The target was an Hpt domain protein from Bacteriovoracales.

Target sequence: MLFNDKNLVAMFHGDEDIFLEIKADFIRTYQEMVDRIKDAAKHNDADELQISAHTLKGVLSTFCAEPIKELAFELETMGKEKVTSGALEKTLALEVQMKQLIKELENFDSSSMK

Starting minibinder: SEREADERKLRRLARLLQNFAEQADFDFDYGEEEGGSSASNFKRRIYNLLSSRFSRVSRRLAAA

Predicted starting complex, target first:
């Protein structure tokens, strides 16, 4: 599982309706977040890579998704160090993990938050 | 009672707002953005949602 369910319940203080609204918004918008990183990697734009990866890292903290957050942190560090070689490969791996996270969030029984 | 439920909801919303405001990764100054990036707007949308709900419950309690 790509997120910690106990930590997710604690993050939202058991508030199912708030969690569901935030989850729905994330599901609708996550691909744009990934695409921003992918475009930065494709164009060897180290500054944009750092900024976009940092932003996604913060969003992933909301869902307690530590394994994926580590990938985003690596991309942020690459951008900070002005190293774009290999960034696209790592971003494509991140994208696979993001799609899996979405599936796991959709299958998560949010009534367990109560 | 409805009053007790609203009081619990208000406390939960206050804790959520505090949690998000205190997280280093939930920071509005980094990459605050010129093009309306979905990720930057995501954090703003969460804060707006929580603040709006806090205000609604707070007004309901004050009117009771």
């Amino acid at each position: 599982m790509l997120f910690n369910d106990k930590n997710l319940v604690a993050m939202f203080h058991g508030d199912e309706d708030i969690f569901l609204e935030i989850k729905a918004d994330f599901i609708r918008t996550y691909q744009e977040m990934v695409d921003r990183i992918k475009d930065a990697a494709k164009h060897n734009d180290a500054d944009e890579l750092q900024i976009s990866a940092h932003t996604l890292k913060g969003v992933l903290s909301t869902f307690c998704a530590e394994p994926i957050k580590e990938l985003a942190f690596e991309l942020e560090t690459m951008g900070k160090e002005k190293v774009t070689s290999g960034a696209l490969e790592k971003t494509l791996a991140l994208e696979v993990q993001m799609k899996q996270l979405i599936k796991e969030l959709e299958n998560f029984d949010s009534s367990s938050m109560k | 009672s409805e009053r007790e439920a609203d009081e619990r909801k208000l406390r939960r919303l206050a804790r959520l707002l505090q949690n998000f405001a205190e997280q280093a990764d939930f920071d509005f100054d980094y990459g605050e953005e010129e093009g309306g990036s979905s990720a930057s707007n995501f954090k703003r949308r969460i804060y707006n949602l929580l603040s709006s709900r806090f205000s609604r419950v707070s007004r309901r309690l004050a009117a009771a």

Every structure and binding outcome here was computed, and none came from an experiment.

The first variant combined R45H and L49M in the binder's second helix, where Arg45 formed a salt bridge with the target's Asp25 and Leu49 rested against its Ile18 and Glu21. Given these mutations, the binder was predicted to bind far worse. No reliable bound structure emerged. A shorter, mostly neutral histidine would struggle to keep the salt bridge, though either mutation could have been responsible.

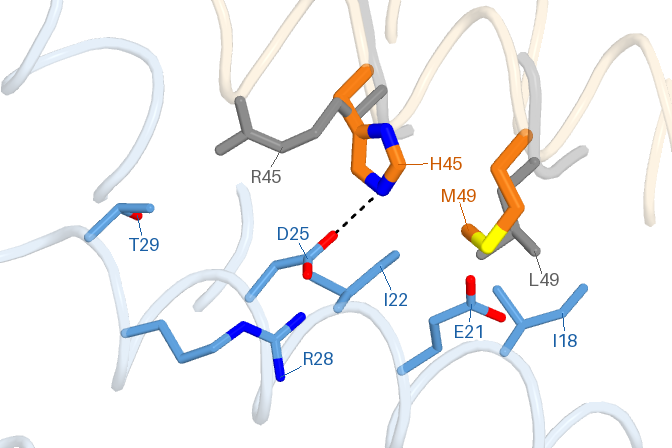
R45H and L49M near target Ile18, Glu21 and Asp25, with old side chains in gray, new ones in orange and target residues in blue. Throughout, dashed lines are the polar contacts of just the one model drawn; the text follows the consensus of the predictions, so the two can differ.

Next came L13M and S38Q. Leu13, in the binder's first helix, touched target Ile18, while Ser38, at the start of the second, hydrogen-bonded to target Glu32. Once both were introduced, the design became a much weaker binder in the model. Its placement on the target was too uncertain to show which longer side chain caused trouble.

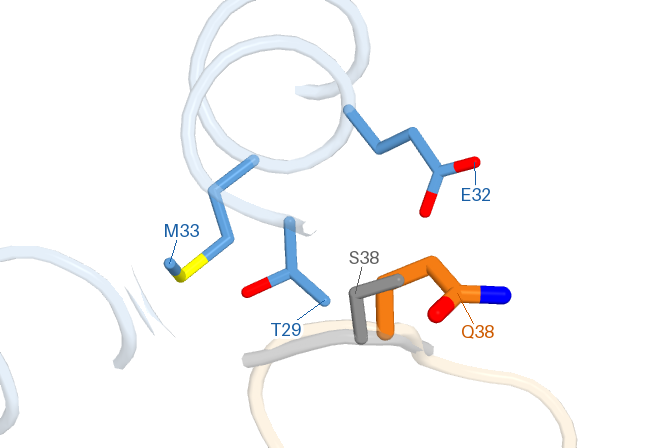
S38Q beside target Thr29, Glu32 and Met33.

N19D changed a first-helix residue that grazed target Met11 and His13, and its partner G36D changed a loop residue with no consistent target contact. The result was likely a better binder than the starting design. Asp19 hydrogen-bonded to target His13, while Asp36 still had no regular partner. A carboxylate is a good acceptor for histidine, which may explain the gain, although the mutations were not tested separately. Both entered the baseline, the best design so far.

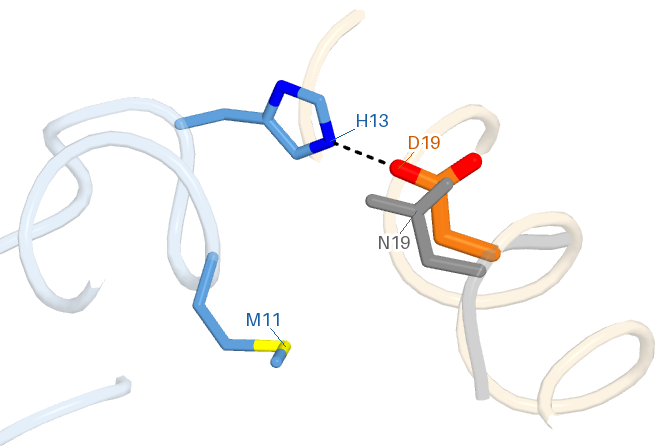
N19D with target Met11 and His13.

S37N and K43L altered binder Ser37, a loop residue without a lasting contact in this baseline, and Lys43, which lay against target Gly58 from the second helix. The model suggested that the pair left affinity far lower than before. Leu43 reached target Gly58 and Val59, and Asn37 remained unengaged. The binder shifted, bringing its Leu16 onto target Met11 but breaking Lys9's salt bridges to target Asp15 and Asp17 and Leu13's contact with target Ile18. Those losses may have outweighed the new packing.

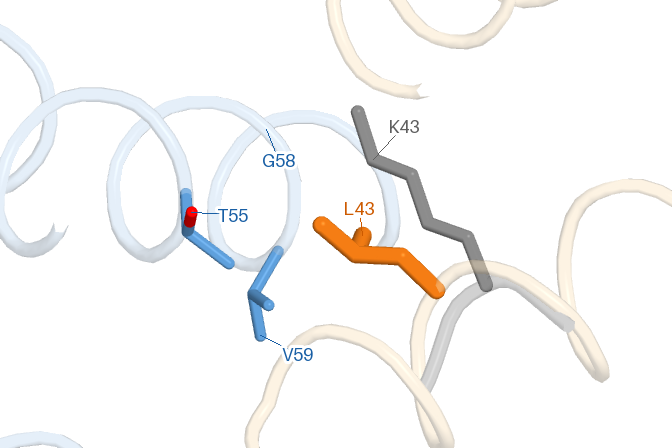
K43L near target Thr55, Gly58 and Val59.

L49V shortened a binder leucine that spanned target Ile18, Glu21 and Ile22. Relative to the baseline, it seemed to disfavor complex formation in the prediction. Val49 kept only the Glu21 contact, although binder Arg53 picked up target Ile18. Valine probably lacked the reach to cover the two hydrophobic isoleucines.

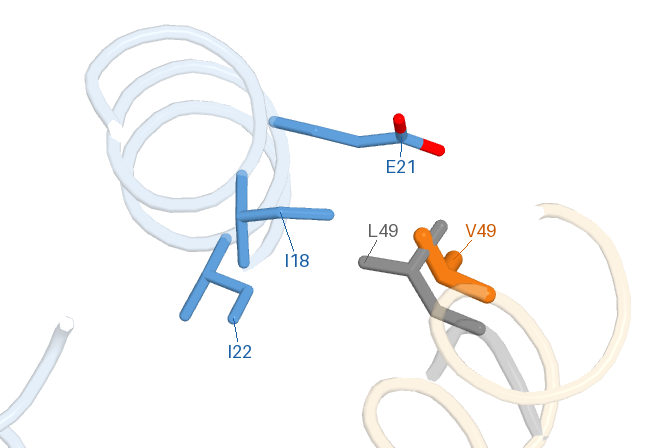
L49V facing target Ile18, Glu21 and Ile22.

Another variant paired F20N with A39V. In the first helix, Phe20 contacted target Met11, Phe12 and Thr62, and in the second, Ala39 sat against target Met33. Under these mutations, predicted affinity moved sharply downward, and the model could not place the binder with confidence. Trading an aromatic ring for a small polar group may have removed useful packing, or valine may have crowded a snug site.

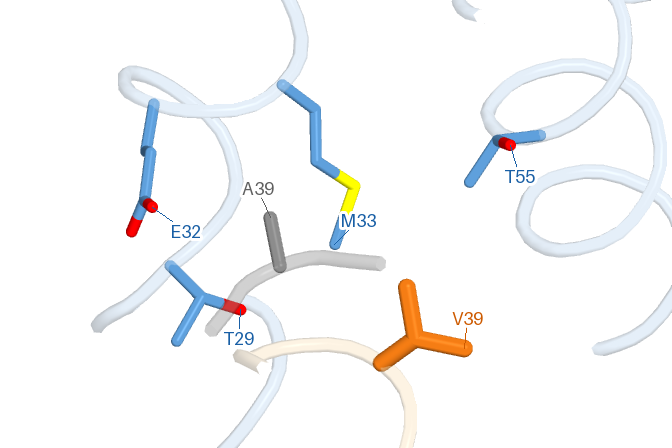
A39V, with the variant overlaid on the earlier design's pose, near target Glu32, Met33 and Thr55.

K43L was then paired with A24S. Binder Ala24, at the end of the first helix, had no regular target partner, and Lys43 still touched target Gly58. With this pair, the binder was expected to bind worse. Ser24 brushed target His54 and Leu43 met target Val59, but the binder moved again. Its Arg12 and Arg53 gained contacts while Lys9, Leu13 and Arg15 lost some, an apparently poor trade that could not be assigned to either mutation.

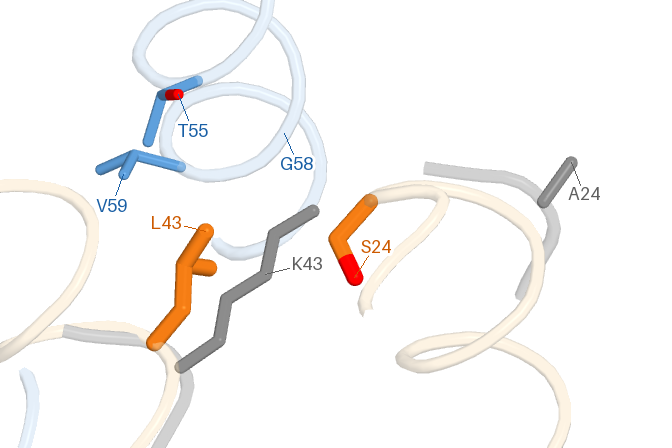
K43L and A24S, with target Thr55, Gly58 and Val59.

L16F enlarged a first-helix leucine nestled against target Phe12 and His13. Once it was introduced, predicted binding became much weaker. Phe16 kept both partners and added target Ile18, but binder Arg15 lost target His13 and binder Phe20 lost target Thr62. In these surroundings, the ring seemed to fit at its neighbors' expense.

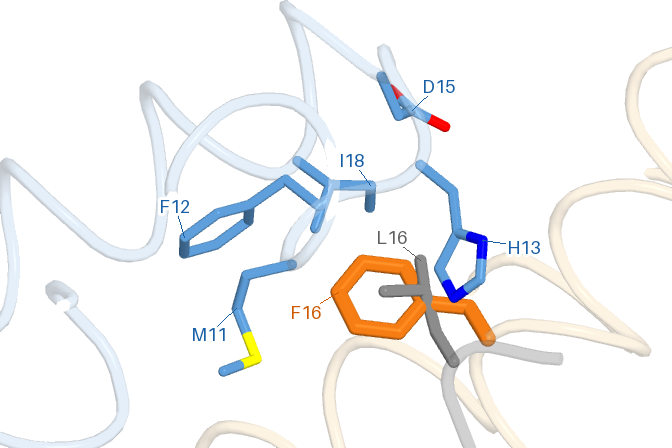
L16F among target Phe12, His13 and Ile18.

Q23A and S38P replaced two loosely engaged binder residues: Gln23, in the first helix, skimmed target Met11, and Ser38 now only grazed target Glu32. Together they gave what was likely a better binder than the baseline. Ala23 settled against target Met11 and Ser61, with a backbone hydrogen bond to Ser61, while Pro38 met target Glu32 and Met33. Other contacts came and went. Alanine may have allowed a closer approach, and proline often suits the start of a helix, so either could have helped. Both were carried forward.

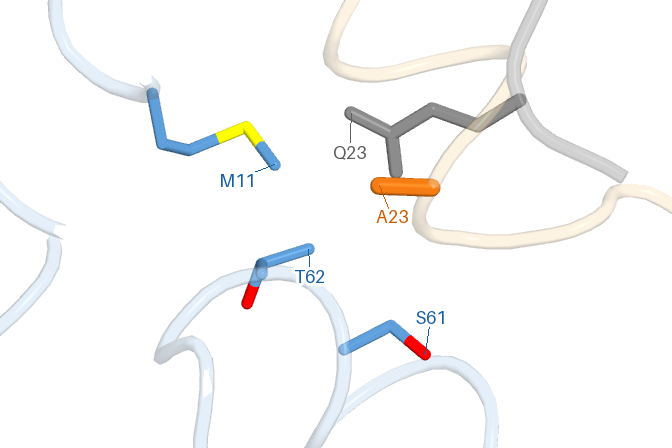
Q23A beside target Met11, Ser61 and Thr62.

P38L replaced that proline against target Glu32 and Met33, while R53W replaced a second-helix arginine that touched target Ile18 and formed a salt bridge with target Glu21. The model put affinity lower than before. Leu38 contacted target Thr29 and Glu32, and Trp53 covered target Asp17, Ile18 and Glu21, each making a hydrogen bond. Despite further gains elsewhere, losing the Glu21 salt bridge and binder Ala23's hold on target Met11 and Ser61 probably cost more.

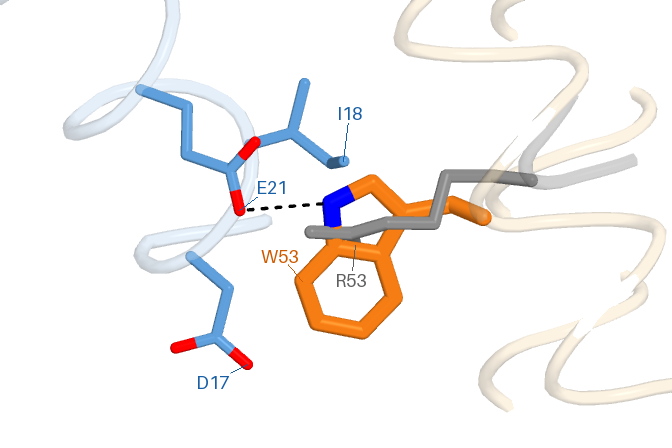
R53W near target Asp17, Ile18 and Glu21.

F20M and L50Y changed binder Phe20, which leaned on target Thr62, and second-helix Leu50, which touched target Ile18. Compared with the baseline, the pair was predicted to strongly disfavor complex formation. There was no trustworthy bound arrangement to inspect. Both variants that removed the Phe20 ring fared badly, hinting that it mattered, but a bulky tyrosine could also have been at fault here.

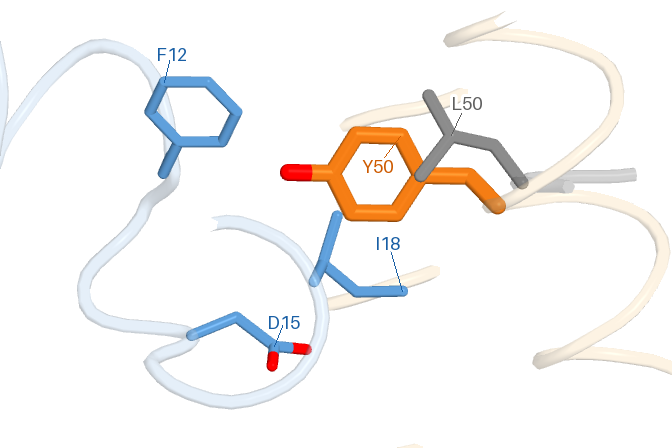
L50Y with target Phe12, Asp15 and Ile18.

L16F was tried on the baseline that now carried Ala23 and Pro38, where Leu16 still touched target Phe12 and His13. Under this mutation, computed affinity fell steeply. Phe16 contacted target Met11, Phe12, Ile18 and Ile22 but left His13. Binder Phe26 and Arg45 gained packing, while Ala23 lost target Met11 and Lys43 lost target Val59. Again, the added bulk appeared to unsettle other parts of the interface.

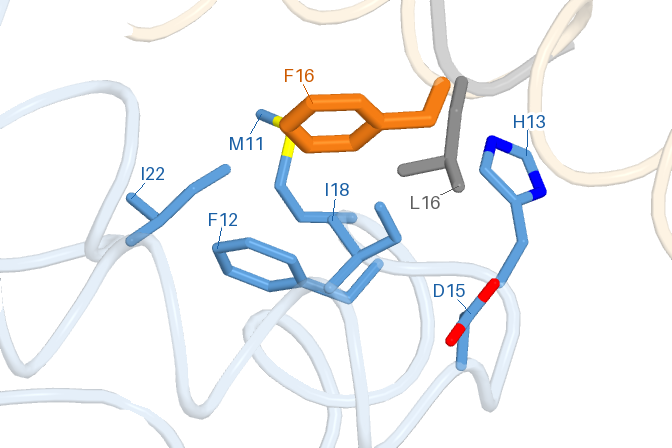
L16F among target Met11, Phe12, His13, Ile18 and Ile22.

S37N, on its own, changed a loop serine that lightly touched target Arg36 and Thr55. Given this mutation, the binder was predicted to bind about as well as before. Asn37 rested on target Thr55, and binder Ala23, Asp36 and Pro38 also gained contacts. These additions brought no evident benefit, and the baseline kept its serine.

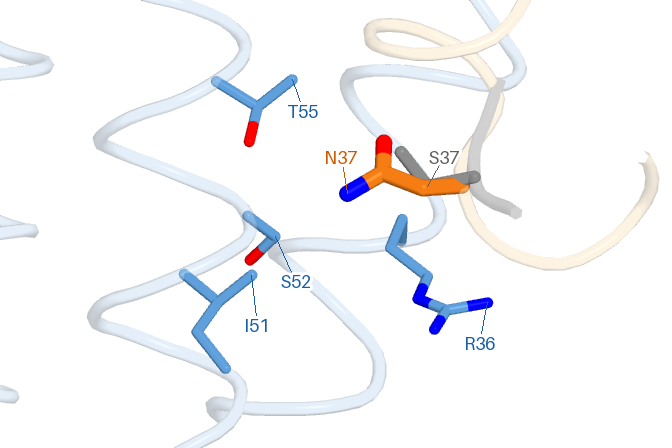
S37N near target Arg36 and Thr55.

A23L came with D25N. Binder Ala23 held target Met11 and Ser61, and the binder's own Asp25, in the loop, just reached target His54. With both in place, the design became a weaker binder in the model. Leu23 only grazed target Thr62, the backbone hydrogen bond to Ser61 disappeared, and Asn25 found no stable partner. Like the original glutamine, leucine may have been too large for a close approach, though the lost charge could also have contributed.

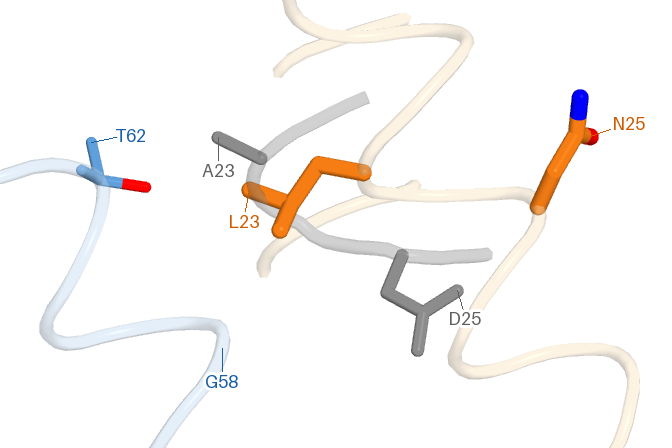
A23L and D25N, with the old binder overlaid on the new pose, near target Gly58 and Thr62.

K43L was next made alone, replacing a lysine that now lay against target Val59. The prediction: likely a better binder than the baseline. Leu43 kept the same partner, so the contacts did not explain the gain, but leucine plausibly suited a hydrophobic valine better than a charged lysine did. Its earlier failures had involved companion mutations, an older baseline and a shifted binder. This time it was kept.

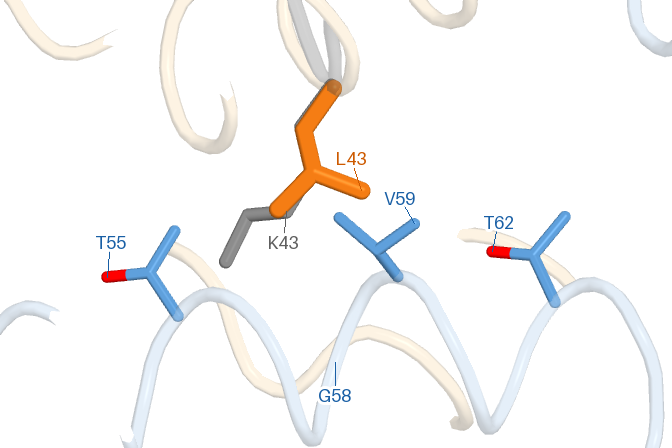
K43L beside target Thr55, Gly58, Val59 and Thr62.

L16F was then combined with I46S. Binder Leu16 touched target Phe12, His13 and Ile18, and Ile46, in the second helix, touched target Ile22. The model suggested that the pair left affinity higher than before, and both were kept. Each new residue retained its predecessor's partners, while binder Ala23 gained target Thr62 and binder Arg15 lost target His13. The small serine may have made room for a ring that had twice fared badly alone. That remained an inference, since I46S was never isolated and the baseline had also acquired Leu43.

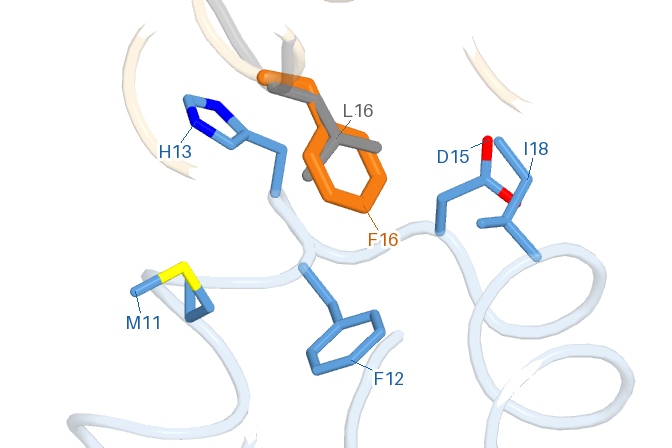
L16F with target Phe12, His13 and Ile18.

That variant was the best overall. It carried L16F, N19D, Q23A, G36D, S38P, K43L and I46S, and was predicted to bind far better than the starting design, with a confidently modelled interface.

Final sequence: SEREADERKLRRLARFLQDFAEAADFDFDYGEEEGDSPASNFLRRSYNLLSSRFSRVSRRLAAA

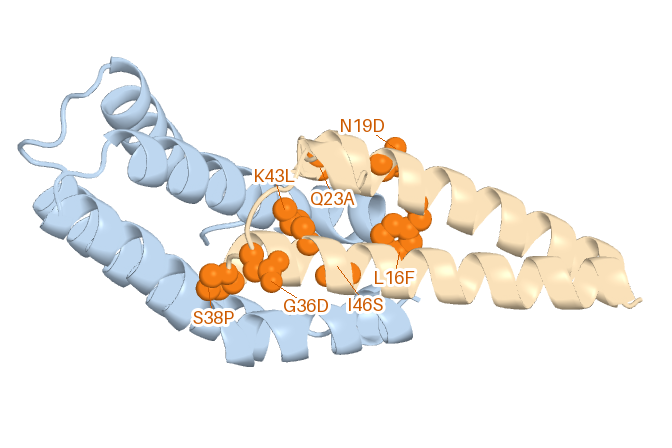
The final complex, with the target in pale blue, the binder in pale orange and side chains that differ from the start as orange spheres.

For this target, the predictions favored two helices with closely fitted hydrophobic faces and a few polar anchors. On the binder's first helix, that meant an aromatic Phe20 against target Thr62, an acceptor such as Asp19 for target His13, and a small Ala23 close to target Met11 and Ser61. Position 16 offered a hydrophobic side chain to target Phe12, with phenylalanine favored only alongside Ser46 and Leu43.

On the second helix, the favored design set compact Pro38 and Ala39 against target Met33, Leu43 against target Val59, and Leu49 and Leu50 over target Ile22 and Ile18. Binder Phe42, never mutated, covered a broad patch including target Phe26, Met33 and Phe63, while Arg45 and Arg53 supplied positive charges for target Asp25 and Glu21.

The predictions argued against shortening Leu49 or enlarging Leu16 alone. Less directly, the paired mutations warned against removing the Phe20 ring, adding bulk at position 23 or giving up either salt-bridging arginine.